# Residue replacements in a minibinder against an ATP-cone protein

The target is an ATP-cone domain-containing protein from Candidatus Pacearchaeota.

Target sequence: MGSVVKRDGKKQVFMPGKIRKAIEMAAKDIGMPIAKRKELIREVAEPVIKHYKNKRTRASALRKAVLGRIDRRAKAVSVAWRRHDRKKHKK

Starting binder and first template: DFERELLRIFREFLDQARDIFEDFFDEVRYIIEEALEEGGVDSRETLRELLQVYEEFIEAMIQLVQIYLSRKRELERRERRRRRRRRR

This is the structural model for those sequences.
């Protein structure tokens, strides 16, 4: 069972749904059709989830792994995600 | 203050539990809505996705309870040591 360490040191449960939701929101923001959003999520999120689900990892490292995969597949989505981070970042 | 710290970790537990439940229901809703838009025909794939999300939900809840119990036990150990030092 994995956990995520936030930048303030606080430990949270690893939640695969948050990864899928972040990708979905960014893909929806740029108008991507739902079938393509589902395909992108499967191709990006599932490998990352499988790799990290039993590990303790930093939130920043997890985020970087997801965005790197999106950059290679759908750059517009990763740009939208980074834009959302700037607006809604809770530091 | 020991009682204040116990309350804090319990509130954090409740907040994370709510977050896990909300994510679970959001994912289930998304899976069902997509299946209905596609005509609702690929029931095997839909079931597999729902089972995956359910398993992830159960695993997250187990992990959350374990984290909470670990934090509670650590606070109790610290308080026991603090009481011993004050008696000396």
């Amino acid at each position: 069972m994995g956990s995520v360490v936030k930048r303030d040191g606080k430990k949270q449960v690893f939640m695969p749904g948050k990864i899928r939701k972040a990708i979905e929101m960014a893909a929806k923001d740029i108008g991507m059709p739902i079938a393509k959003r589902k395909e992108l999520i499967r191709e990006v999120a599932e490998p990352v989830i499988k790799h990290y689900k039993n590990k303790r990892t930093r939130a920043s490292a997890l985020r970087k792994a997801v965005l790197g995969r999106i950059d290679r597949r759908a750059k517009a989505v990763s740009v939208a995600w980074r834009r959302h981070d700037r607006k809604k970042h809770k530091k | 203050d020991f009682e204040r710290e116990l309350l804090r970790i319990f509130r954090e537990f409740l907040d994370q539990a709510r977050d896990i439940f909300e994510d679970f229901f959001d994912e289930v809703r998304y899976i069902i809505e997509e299946a209905l838009e596609e005509g609702g025909v690929d029931s095997r794939e839909t079931l597999r996705e729902l089972l995956q999300v359910y398993e992830e939900f159960i695993e997250a809840m187990i992990q959350l309870v374990q984290i909470y119990l670990s934090r509670k036990r650590e606070l109790e150990r610290r308080e026991r040591r603090r009481r011993r030092r004050r008696r000396r």

All structures and outcomes are computed, not measured, with each change judged by how a prediction model rates the interface.

## E12A+I20L

In the binder's first helix, Glu12 forms a salt bridge with target Lys10, and Ile20 rests against target Met15. The variant ranks far worse. It cannot be placed reliably on the target, perhaps because of the lost charge pair or leucine's different branching.

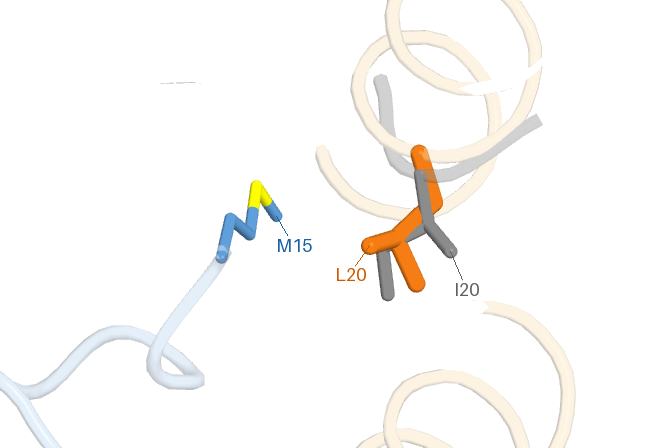
I20L beside target Met15, with the old side chain gray, the new one orange and the target blue. Each close-up shows one of several predicted models, with close polar atoms joined by dashes; a bond that most other predictions lack is treated as absent in the text.

## D23N+Q52R

Binder Asp23 contacts target Met15 and Lys18, while Gln52, in the second helix, hydrogen-bonds to target Glu46. The score is essentially unchanged, and the template stays. Asn23 touches target Gly17, and Arg52 pairs with Glu46 but approaches the like-charged target Arg20, so gains and losses may cancel.

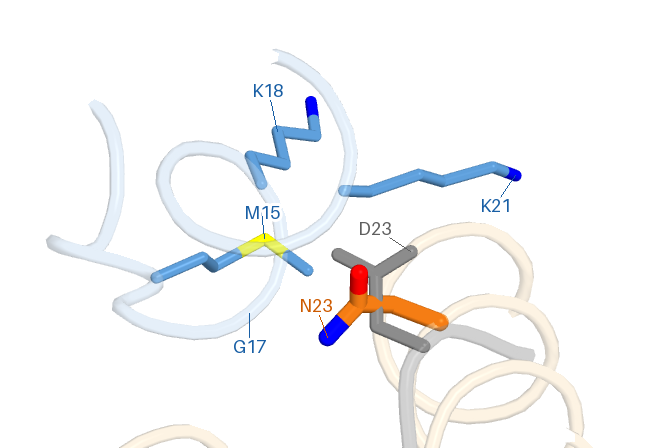
D23N with target Met15, Gly17, Lys18 and Lys21.

## E27A+E56Y+A60R

Binder Glu27 and Glu56 both form salt bridges with target Arg20, and Ala60 grazes target Met1 and Val13. This variant scores far below the template. Its position is uncertain, plausibly because Arg20 loses both acidic partners or arginine crowds the space around position 60.

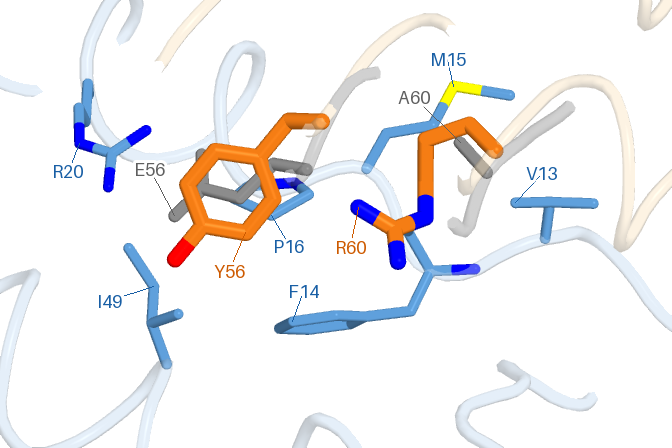
E56Y+A60R near target Val13, Pro16 and Arg20.

## E27D+E37Y

Binder Glu27 lies against target Gly17 and Arg20, and Glu37 brushes target Ile34. The pair is predicted to diminish binding. No dependable complex emerges to show whether the shorter acid or the bulky tyrosine is responsible.

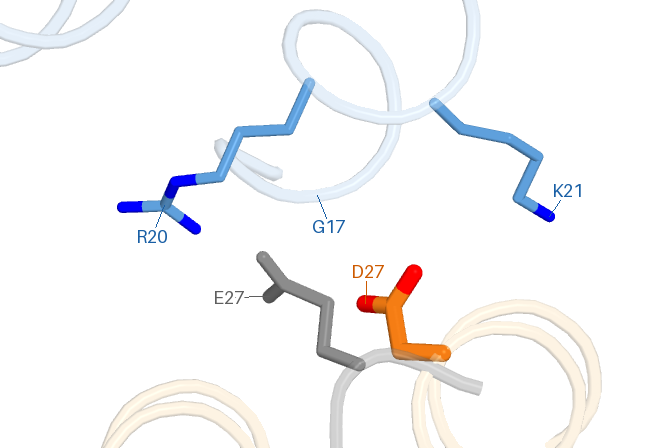
E27D with target Gly17, Arg20 and Lys21.

## I20F+A60E

Binder Ile20 meets target Met15, and Ala60 sits at the edge of target Met1 and Val13. By the score, the variant is far inferior. Its binding mode is unresolved; both side chains grow and may not fit against this nonpolar patch.

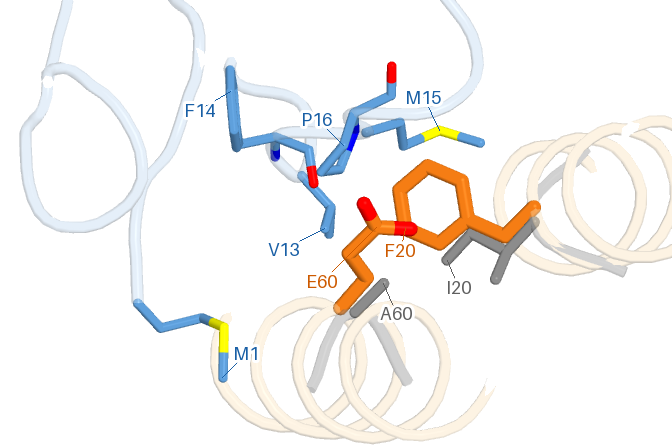
I20F+A60E, overlaid on the template's pose, near target Met1, Val13 and Met15.

## E49M+E56A+A60M

Binder Glu49 lightly contacts target Lys38, Glu56 meets target Pro16 and Arg20, and Ala60 borders target Val13. The variant ranks far worse, with no trustworthy placement. Large residues of differing chemistry at position 60 have all accompanied steep drops, suggesting limited room, although none is tested alone.

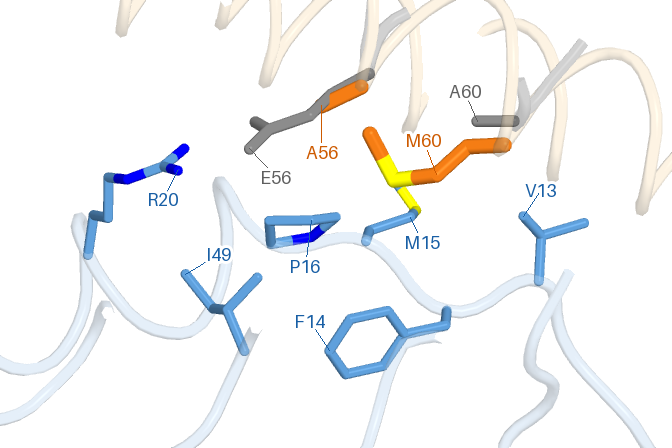
E56A+A60M, overlaid on the template's pose, near target Val13, Pro16 and Arg20.

## Q63M+R71N

In the second helix, Gln63 lies against target Met1 and Val13, while Arg71 has no persistent partner. These replacements are predicted to boost binding and enter the template. Met63 keeps both contacts, probably suiting these nonpolar neighbors better than an amide does. Binder Gln16 gains a hydrogen bond to the Val13 backbone, and binder Ile20 and Ile67 reach target Val13 and Lys11, respectively.

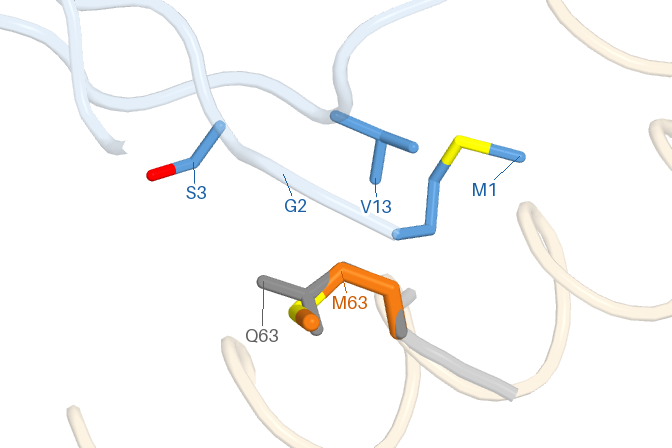
Q63M with target Met1, Gly2, Ser3 and Val13.

## Q16T+D19Q

Binder Gln16 contacts target Gln12 and the Val13 backbone, and Asp19 touches target Met15 and pairs with Lys18. The variant scores below the template. Both new residues only skim the target: threonine is probably too short for the backbone hydrogen bond, and glutamine cannot form a salt bridge.

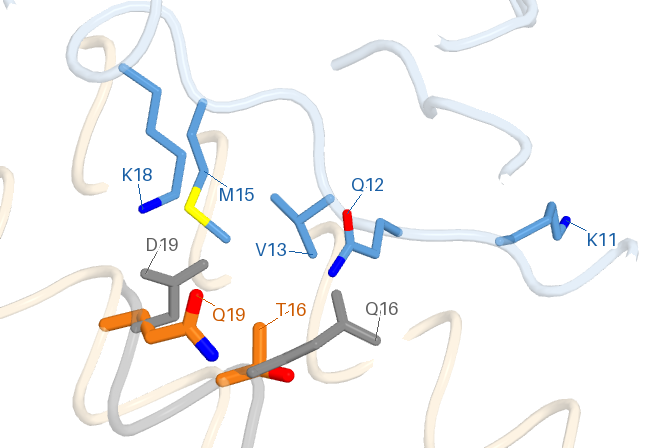
Q16T+D19Q near target Gln12, Val13, Met15 and Lys18.

## D23F+S70E

Binder Asp23 touches target Met15 and Gly17, whereas Ser70 makes no lasting contact. The variant ranks better and becomes the template. Phe23 spreads across target Met15, Gly17, Lys18 and Lys21, while Glu70 grazes target Met1 and Lys11. The ring's coverage of methionine and the lysines' hydrocarbon stems may outweigh the salt bridges lost at binder Asp19 and Asp26.

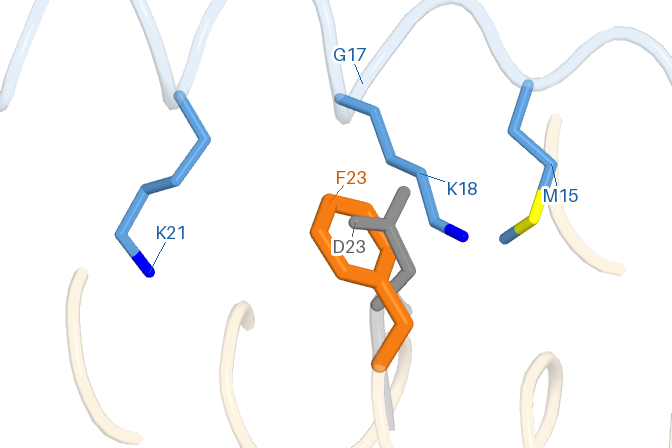
D23F with target Met15, Gly17, Lys18 and Lys21.

## E27Q+M61L+Q66I

Binder Glu27 now pairs with target Lys21, and neither Met61 nor Gln66 consistently reaches the target. The result is superior by the score, and all three replacements are retained. Gln27 and Ile66 only brush target Lys21 and Met1, respectively, and Leu61 stays out of contact. The benefit may be indirect: binder Ile62 and Ile67 settle against target Met1 and Lys11, and binder Asp19 regains target Lys18.

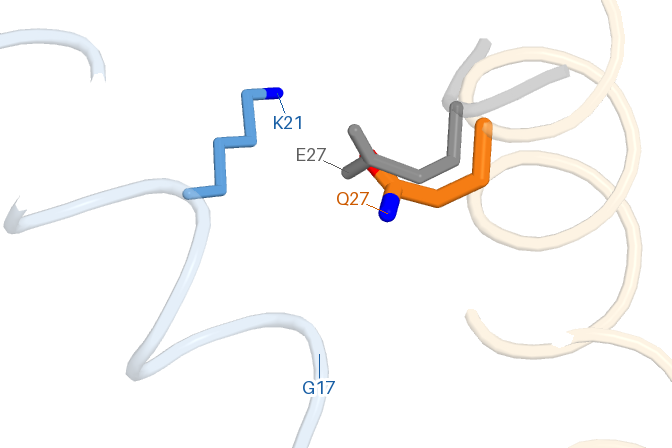
E27Q with target Gly17 and Lys21.

## F23Q+E59M

Binder Phe23 covers target Met15, Gly17, Lys18 and Lys21, and Glu59 rests on target Met1. Predicted binding diminishes. Met59 preserves its contact, but Gln23 retains only Lys18, hydrogen-bonding to its backbone. That bond probably fails to replace the ring's broad coverage.

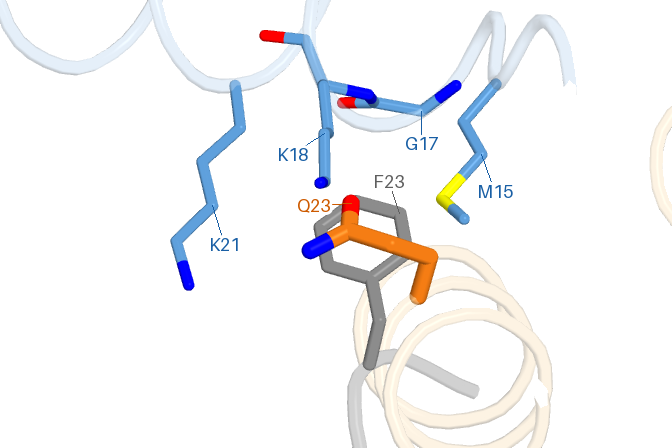
F23Q with target Met15, Gly17, Lys18 and Lys21.

## E34V+M63Q

Binder Glu34 sits near the like-charged target Glu24, and Met63 contacts target Met1, Gly2 and Val13. The variant is inferior by the score. Although Val34 finds target Ile34, Gln63 loses Gly2, and binder Ile62 parts from Met1. This agrees with the earlier gain involving Met63, though neither variant isolates it.

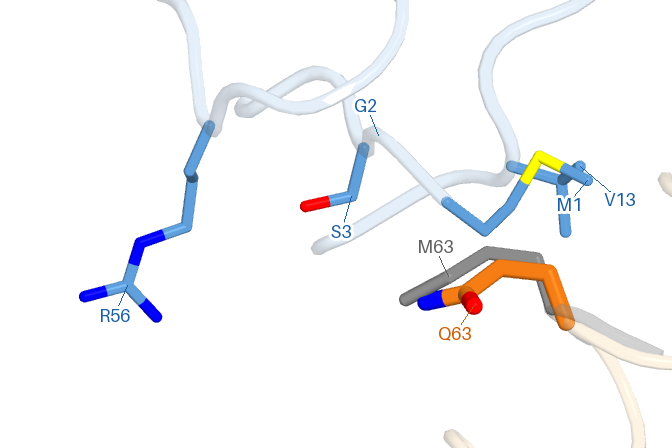
M63Q near target Met1, Gly2 and Val13.

## D19R+F23E

Binder Asp19 pairs with target Lys18, beside the stretch from Met15 to Lys21 that Phe23 covers. Together the replacements score far below the template. Arg19 merely grazes target Gln12 and Met15, and Glu23 keeps Met15 and Gly17 and bonds to the Lys18 backbone. Losing both the charge pair and the ring is a likely cause.

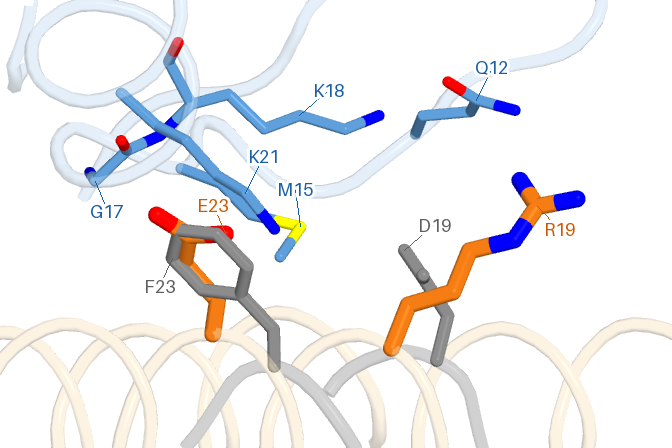
D19R+F23E near target Gln12, Met15, Lys18 and Lys21.

## Y30M+E56A+E70Q

Binder Tyr30 hydrogen-bonds to target Glu24, Glu56 pairs with target Arg20, and Glu70 now bridges target Lys11 and Arg56. The variant ranks far worse. Its placement is unreliable, possibly because it removes acids that complement this basic surface.

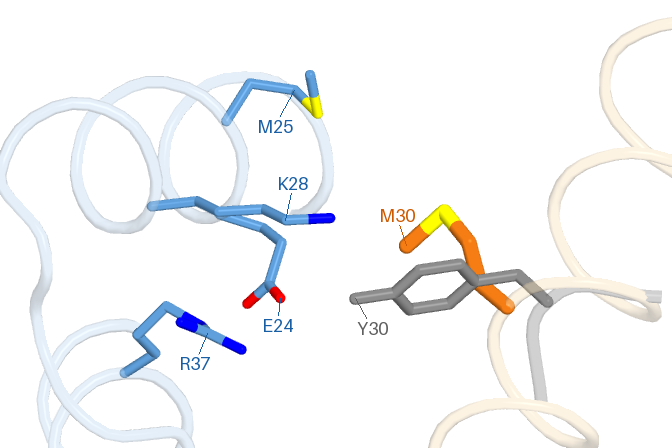
Y30M with target Glu24, Met25, Lys28 and Arg37.

## D19W+E74S

Binder Asp19 forms a salt bridge with target Lys18, and Glu74 just reaches target Lys11. A large drop in binding is predicted. Trp19 lies across target Gln12, Met15 and Lys18, while Ser74 loses contact and binder Glu70 and Asn71 lose their bonds to target Arg56 and Lys11. Added bulk apparently does not make up for these polar interactions.

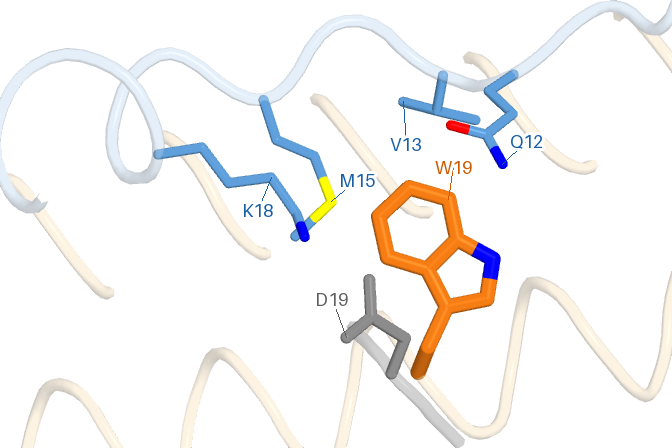
D19W with target Gln12, Val13, Met15 and Lys18.

## Y30G+Q52R

Binder Tyr30 leans on and hydrogen-bonds to target Glu24, while Gln52 is in marginal contact with target Arg20 and Glu46. The variant scores above the template and is adopted. Gly30 has no steady partner, and Arg52 lies against Arg20 despite their like charges. Binder Glu34 leaves target Glu24 for a salt bridge with target Lys38, which may help, but the contacts do not clearly explain the gain.

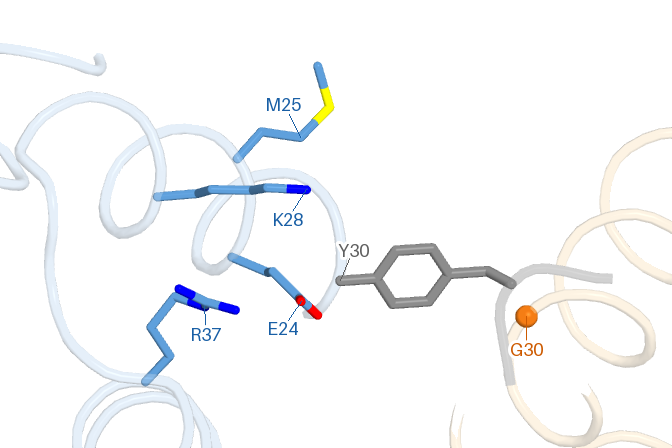
Y30G with target Glu24, Met25, Lys28 and Arg37.

## The resulting design and what the target favors

The best design carries D23F+E27Q+Y30G+Q52R+M61L+Q63M+Q66I+S70E+R71N. It ranks far better than the starting binder, and its interface is confidently predicted.

Final sequence: DFERELLRIFREFLDQARDIFEFFFDQVRGIIEEALEEGGVDSRETLRELLRVYEEFIEALIMLVIIYLENKRELERRERRRRRRRRR

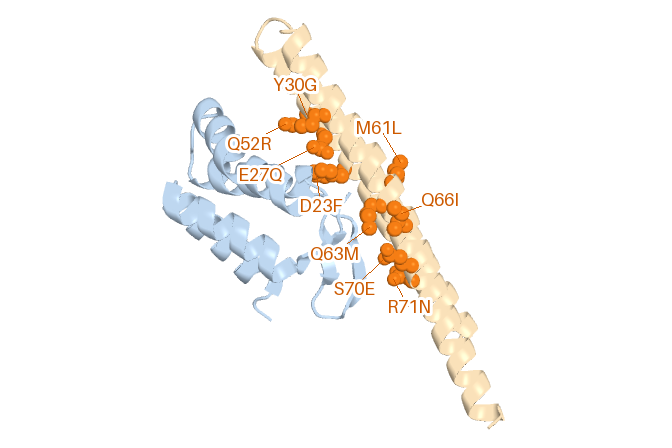
The final complex, with the target pale blue, the binder pale orange and the replaced side chains as orange spheres.

The predictions favor a nonpolar center over target Met1, Val13 and Met15, supplied by binder Ile20, Ile62, Met63, Leu64 and Ile67, with an aromatic ring at position 23 extending to target Gly17 and Lys18. Around this center, they favor acids facing the target's basic residues: binder Glu12 with Lys10, Asp19 with Lys18, Glu34 with Lys38, Glu56 with Arg20, and Glu70 with Lys11 and Arg56. Binder Gln16 adds hydrogen bonds to the target backbone, and Asn71 bonds to target Lys11. Binder positions 27 and 30 can do without the original acid and ring.

The predictions argue against enlarging binder Ala60, reshaping Ile20, shortening Gln16, removing the charge at 19 or 56, and placing polar residues at 23 or 63. Because every variant combines replacements, these preferences for individual positions remain inferences.